Designing a nanobody against ribosomal protein bS6

The target was bS6, a protein of the small ribosomal subunit, from a Deltaproteobacteria bacterium. The site lay mainly across its β-strands and neighbouring loops, where hydrophobic and aromatic side chains sit among charged ones.

Target sequence: MLRDYESMVLVTPDLDPEGAKGVIEEIRELVGSAGGEVVRVEEWGLRDLAYPIRKKTRAYYFVLYFRAPGDFVREYERALELKEPVLRYLTIRLEKGIPEPQGEETCSTSTG

Starting nanobody, 112 residues: EVQLVESGGGLVQAGGSLRLSCVASGIDISDNLMAWYRQPPGNERDWVATIMESYIRYADSVKGRFTVSRDNAKNTLYLQMNSLEPEDTATYYCWDVVSNIWGQGTLVTVSS

Folding the sequences together gives this model.
């Protein structure tokens, strides 16, 4: 049974924006390998951190919306902990489904 | 040192209300990514609410009954809990996602 999730992922500022997007593409592949699908990614950009993480004072913020088997979430989070560019994450289950995006219809509609 | 301290828990009748506080010291939590979690007796910790700036999310089981907020002048995160039900019985924790610091928790018991 696929379930819906929202996952906020903080990525190292040491990468340029394309490198940070590459990390997200790796995560998209991880979700896909479990029979899931990343439905949408929201990029919040590079932001200051109130507390340094491994001496970094900024991070790229991404919010991923994805579908995946419920038992995959533990494996997903374990995989994120092993990704050196990932500084922090917070993953929640969306019981009422993934909300509709504002102004991103063209990108997510073509993938289903 | 960074420290989060929850308070406001207690025993309350079903249908009642409680307001939990999470006071931060050693870090400014203004606009930071913060969350409330709860751990029912004998169960794993469950997500309750997330707040960052104007980004606010609630678990479906508490939406409409609980409100997360913060008072930046007091460096305090709040959880207003209304229409409490016995299944809300749990130890409630606040979490600063960036610093990865958890409070020690405050126990809420809702009797029927």
């Amino acid at each position: 049974m696929l379930r819906d999730y929202e996952s906020m992922v903080l990525v190292t500022p040491d990468l340029d924006p394309e490198g940070a997007k590459g990390v997200i593409e790796e995560i998209r592949e991880l979700v896909g390998s479990a029979g899931g699908e990343v439905v949408r990614v929201e990029e919040w950009g590079l932001r200051d951190l109130a507390y340094p993480i491994r001496k970094k004072t900024r991070a790229y913020y991404f919010v991923l919306y994805f579908r995946a088997p419920g038992d995959f979430v533990r494996e997903y989070e374990r995989a994120l902990e092993l990704k050196e560019p990932v500084l922090r994450y917070l993953t929640i289950r969306l019981e009422k489904g993934i909300p509709e995006p504002q102004g991103e219809e063209t990108c997510s509609t073509s993938t289903g | 040192e960074v420290q989060l301290v929850e308070s406001g828990g207690g025993l309350v009748q079903a249908g009642g209300s409680l307001r939990l506080s999470c006071v931060a010291s050693g870090i400014d939590i203004s606009d930071n990514l913060m969350a409330w979690y709860r751990q029912p007796p004998g169960n794993e910790r469950d997500w309750v609410a997330t707040i960052m700036e104007s980004y606010i999310r609630y678990a479906d089981s508490v939406k409409g009954r609980f409100t997360v907020s913060r008072d930046n002048a007091k460096n305090t995160l709040y959880l207003q809990m209304n229409s409490l039900e016995p299944e809300d019985t749990a130890t409630y924790y606040c979490w600063d996602v960036v610093s990865n610091i958890w409070g020690q928790g405050t126990l809420v018991t809702v009797s029927s």

Residues are numbered sequentially along each chain, with no antibody numbering scheme. All structures and changes in binding described here were predicted, and none was measured. Each mutant was made from, and compared with, the best design up to that point, called the parent.

1. With phenylalanine in place of Leu33 in CDR1, predicted binding deteriorated. The leucine had rested against the target's Met8. The ring kept that contact and also reached target Leu90, but the nanobody's Tyr55 no longer nestled against target Glu6. The extra bulk may have disturbed the neighbouring fit, and the parent was kept.

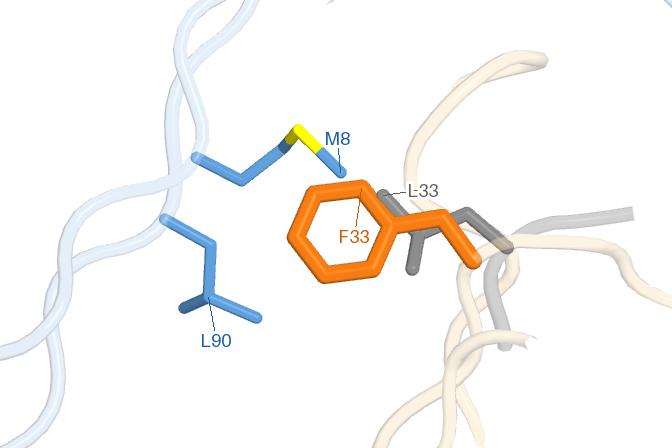
Phenylalanine (orange) in place of Leu33 (gray), with target Met8 and Leu90 (blue). In every panel, a dashed line is a polar contact in that particular model; the text follows the consensus of the predictions, so the two can differ.

2. In the computational screen, phenylalanine in place of Leu33 together with arginine in place of Ser99 in CDR3 was predicted to weaken binding greatly. The parent's leucine and serine had touched target Met8 and Tyr51, respectively, whereas this mutant could not be placed reliably on the target. Since the phenylalanine alone had cost less, the long, charged arginine probably added to the damage, at least in this combination.

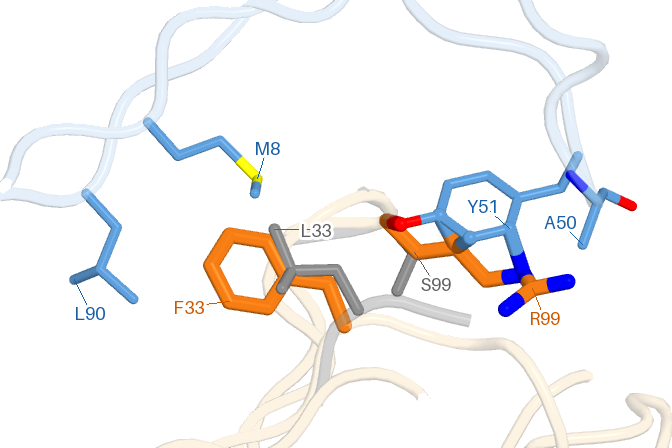
Phenylalanine in place of Leu33 and arginine in place of Ser99, with target Met8, Ala50, Tyr51 and Leu90.

3. Carrying phenylalanine in place of Tyr55 in CDR2, the nanobody was expected to attach far less firmly. The tyrosine had lain against target Glu6, Met8 and Trp44 and formed a hydrogen bond to Glu6. Only its hydroxyl was removed, yet no dependable binding geometry emerged, which suggested that this hydrogen bond helped anchor the loop.

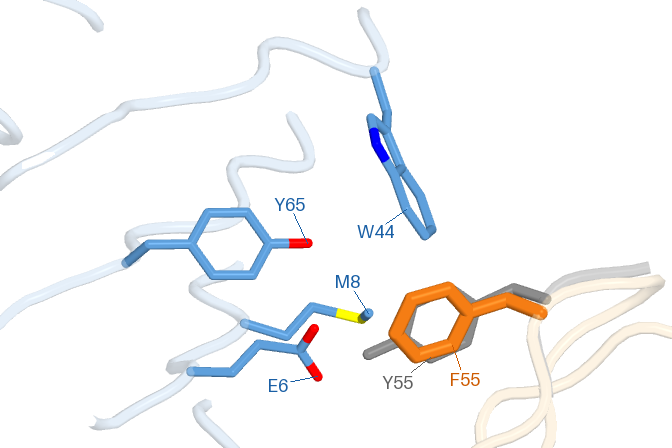
Phenylalanine in place of Tyr55, with target Glu6, Met8, Trp44 and Tyr65.

4. Modelled binding declined with alanine in place of Val98 in CDR3. The backbone hydrogen bond to target Arg88 survived, but the valine's contacts with target Leu49, Tyr51 and Ile53 all disappeared. A single methyl group was apparently too short to reach this hydrophobic cluster.

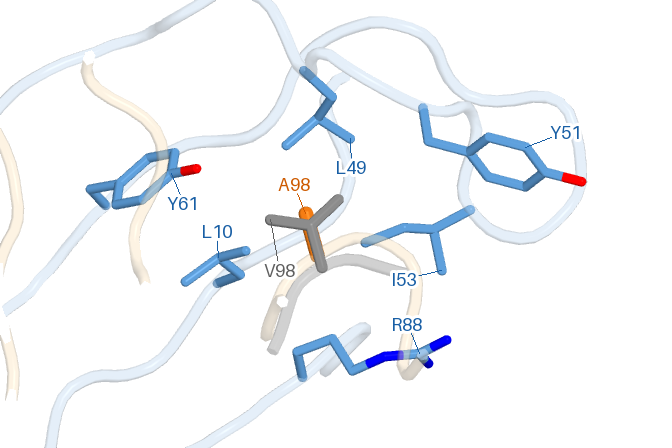
Alanine in place of Val98, with target Leu49, Tyr51, Ile53 and Arg88.

5. Glutamine in place of Tyr55 was predicted to weaken binding severely, and the arrangement of the complex became uncertain. Glutamine can donate a hydrogen bond, but it is shorter and more flexible than tyrosine and has no ring to lay against target Met8 and Trp44. Polarity alone did not seem sufficient here.

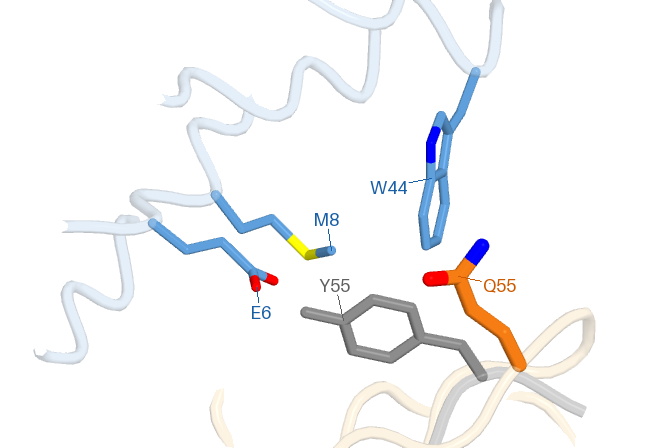
Glutamine in place of Tyr55, with target Glu6, Met8 and Trp44.

6. With valine in place of Glu53 and leucine in place of Tyr55, both in CDR2, the computed attachment was much looser. The glutamate had formed a salt bridge with target Arg47, and neither new side chain could supply the polar interaction of the residue it replaced. No trustworthy model of the complex resulted, and the cost could not be divided between the two mutations.

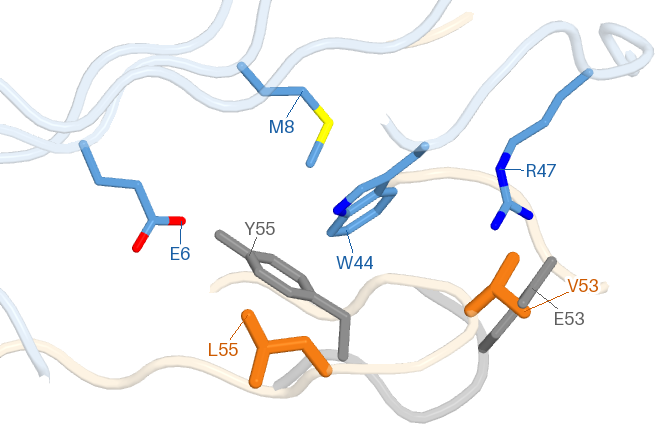
Valine in place of Glu53 and leucine in place of Tyr55, overlaid on the parent's pose, with target Glu6, Met8, Trp44 and Arg47.

7. Predicted binding fell sharply with isoleucine in place of Tyr55, and the nanobody's position was again poorly defined. Isoleucine is hydrophobic, but it offers neither a flat face for target Trp44 nor a hydrogen bond for target Glu6. The substitutions at this position together implied a need for both ring and hydroxyl.

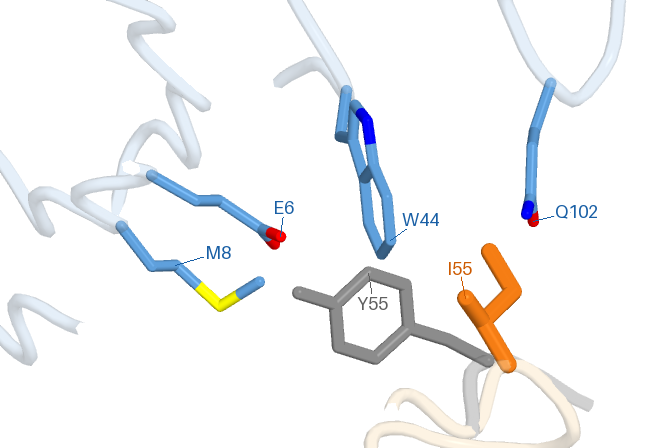
Isoleucine in place of Tyr55, with target Glu6, Met8 and Trp44.

8. In the screen, tyrosine in place of Arg57 in CDR2 was predicted to weaken binding drastically. The arginine had made a salt bridge with target Glu6 while leaning on target Ile92, and the mutant had no convincing placement. A neutral ring cannot reproduce that charge pairing, so Glu6 may have needed a positive partner as well as the hydroxyl of nanobody Tyr55.

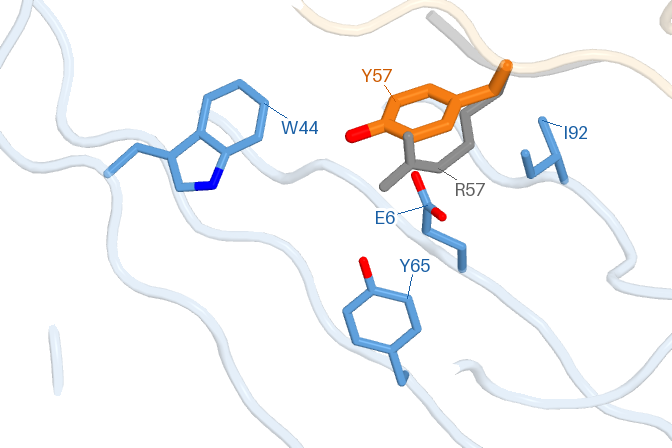
Tyrosine in place of Arg57, overlaid on the parent's pose, with target Glu6, Trp44, Tyr65 and Ile92.

9. Bearing proline in place of Val97 and lysine in place of Asn100, both in CDR3, the nanobody was expected to hold far less firmly. The valine's backbone had been hydrogen-bonded to target Arg88, which the asparagine only grazed. The mutant could not be docked with any certainty. Proline lacks an amide hydrogen and restricts the backbone, making it a plausible cause, but neither mutation was tested alone.

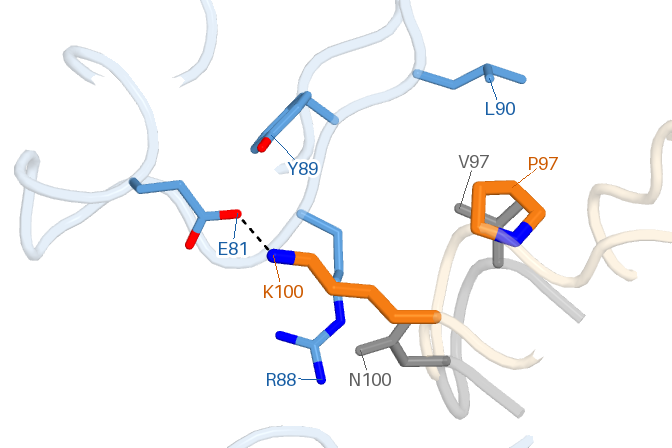
Proline in place of Val97 and lysine in place of Asn100, with target Glu81, Arg88, Tyr89 and Leu90.

10. Computed binding deteriorated greatly with isoleucine in place of Ala35 in CDR1, leaving no reliable picture of the complex. The alanine had made no consistent contact with the target, so lost contacts did not explain the result. The larger, branched side chain may have crowded its neighbours within the nanobody.

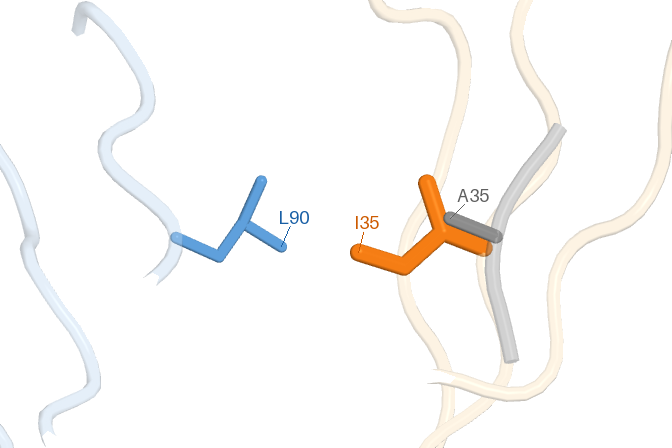
Isoleucine in place of Ala35, with target Leu90.

11. Tryptophan in place of Ile27 in CDR1, combined with valine in place of Trp95 in CDR3, was predicted to weaken binding heavily. The isoleucine had sat against target Tyr51, and the original tryptophan had just brushed target Tyr89 and Leu90. The mutant's binding mode was unresolved. Crowding at the first position or lost support for CDR3 at the second could have been responsible.

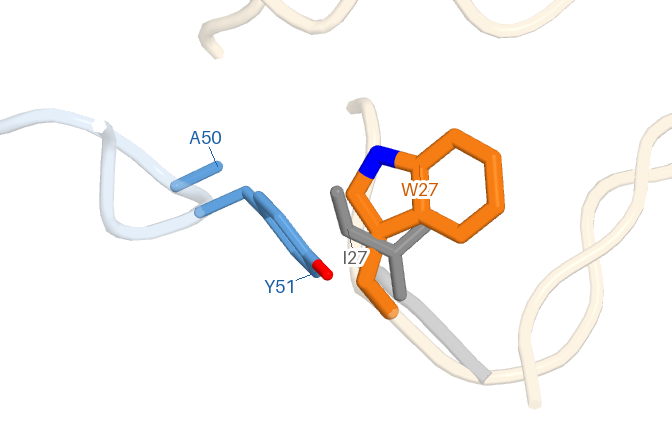
Tryptophan in place of Ile27, overlaid on the parent's pose, with target Ala50 and Tyr51.

12. With phenylalanine in place of Val98, the nanobody was expected to attach less firmly. It retained the backbone hydrogen bond to target Arg88 and the contacts with Leu49 and Ile53, and it newly reached the target's Leu10 and Tyr61, but it lost Tyr51. Both alanine and phenylalanine thus gave up Tyr51, suggesting that valine's intermediate size suited this cluster.

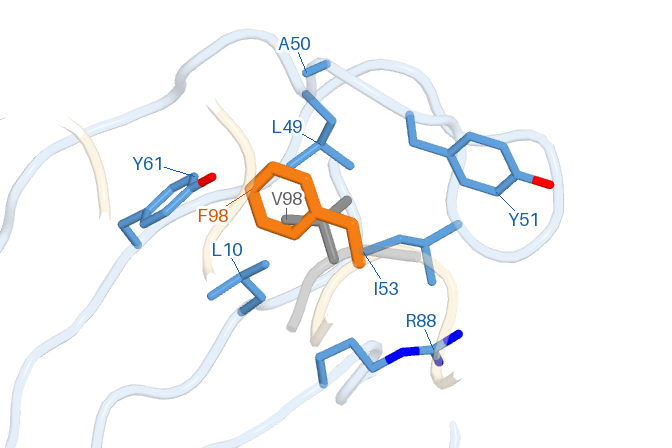
Phenylalanine in place of Val98, with target Leu10, Leu49, Tyr51, Ile53, Tyr61 and Arg88.

13. Modelled binding worsened with proline in place of Ser99. Both residues touched target Tyr51, so the contacts offered no explanation. Proline may have strained the loop, or the serine's hydrogen-bonding groups may have helped to shape it.

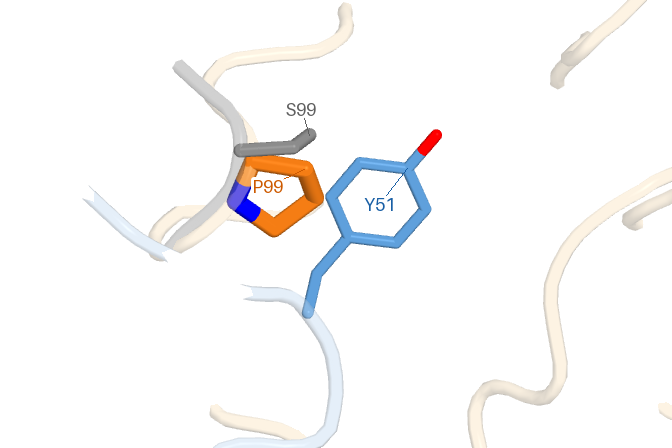
Proline in place of Ser99, with target Tyr51.

14. In the screen, isoleucine in place of Leu33 with phenylalanine in place of Tyr55 was predicted to weaken binding greatly. Both original residues had met target Met8, and the mutant gave no credible complex. Removing the tyrosine hydroxyl had already done as much alone, so little could be learned about the isoleucine. The starting design remained the parent.

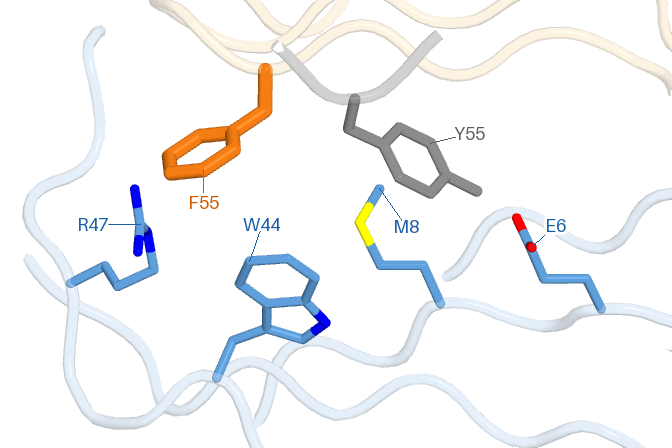
Phenylalanine in place of Tyr55, with target Glu6, Met8, Trp44 and Arg47.

15. Carrying aspartate in place of Asn32 in CDR1, the nanobody was expected to attach more firmly. The asparagine had only skimmed target Ala50, whereas the aspartate settled against it. The two side chains are nearly the same size and no new salt bridge appeared, so the charge may have acted indirectly, perhaps by adjusting the loop. This mutant became the parent.

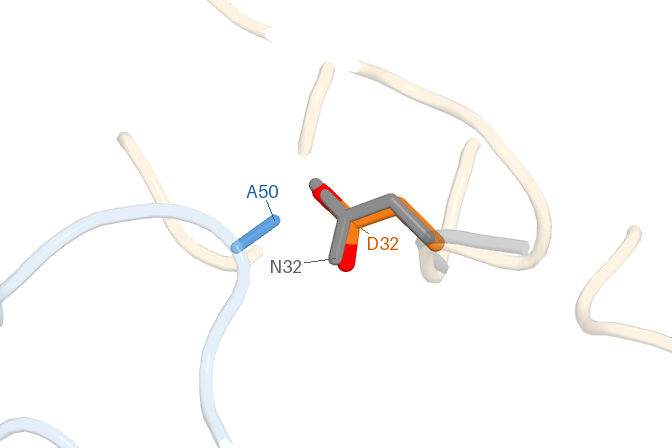
Aspartate in place of Asn32, with target Ala50.

16. Predicted binding improved with leucine in place of Val97 and arginine in place of Asn100. The leucine kept the backbone hydrogen bond to target Arg88 and added contacts with that residue and target Leu10. The arginine formed a salt bridge with target Glu81 and lay along Arg88, despite their like charges. Elsewhere, nanobody Asp31 gained contact with target Ala50 and nanobody Arg57 fitted more closely against target Glu6, while nanobody Thr50 lost touch with target Leu90. Added hydrophobic contact and the new charge pair could each have helped, but they were not tested separately. Both mutations were kept.

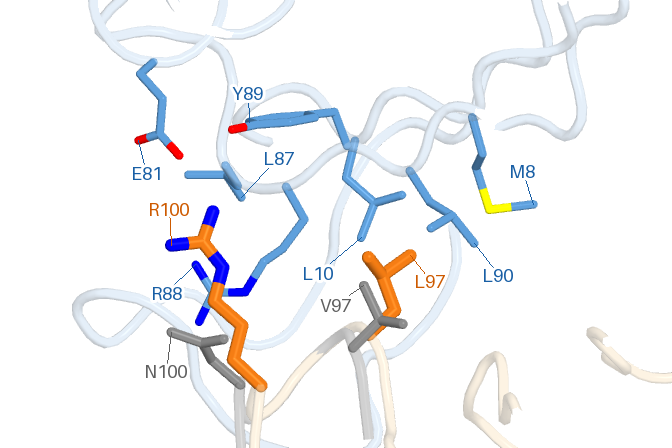
Leucine in place of Val97 and arginine in place of Asn100, with target Leu10, Glu81, Arg88 and Leu90.

The best design overall therefore differed from the start by Asp32, Leu97 and Arg100. It was predicted to bind far better than the starting nanobody, although its modelled interface was only moderately certain.

Final nanobody: EVQLVESGGGLVQAGGSLRLSCVASGIDISDDLMAWYRQPPGNERDWVATIMESYIRYADSVKGRFTVSRDNAKNTLYLQMNSLEPEDTATYYCWDLVSRIWGQGTLVTVSS

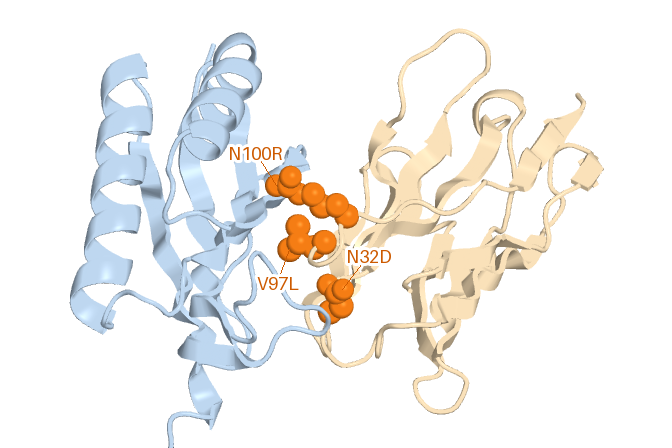
The final complex, with the target in pale blue, the nanobody in pale orange and the side chains that differ from the start as orange spheres.

For this target, the predictions favored a binder that met the target's Glu6 from CDR2 with both Tyr55 and Arg57, the tyrosine ring also covering target Met8 and Trp44. In CDR3 they favored backbone hydrogen bonds to target Arg88 from positions 97 and 98, a compact valine at 98 for the target's Leu49, Tyr51 and Ile53, and a small serine at 99. Leucine at 97, reaching target Leu10, and arginine at 100, pairing with target Glu81, were favored as a pair. In CDR1, the preferred residues were aspartate at 32 beside target Ala50, leucine at 33 against target Met8 and alanine at 35. The salt bridge from binder Glu53 to target Arg47 persisted, though its value was never isolated. The predictions argued against losing the ring or hydroxyl at 55 or the charge at 57, against extra bulk at 33, 35 and 98, against shrinking 98, and against proline at 99 and possibly 97.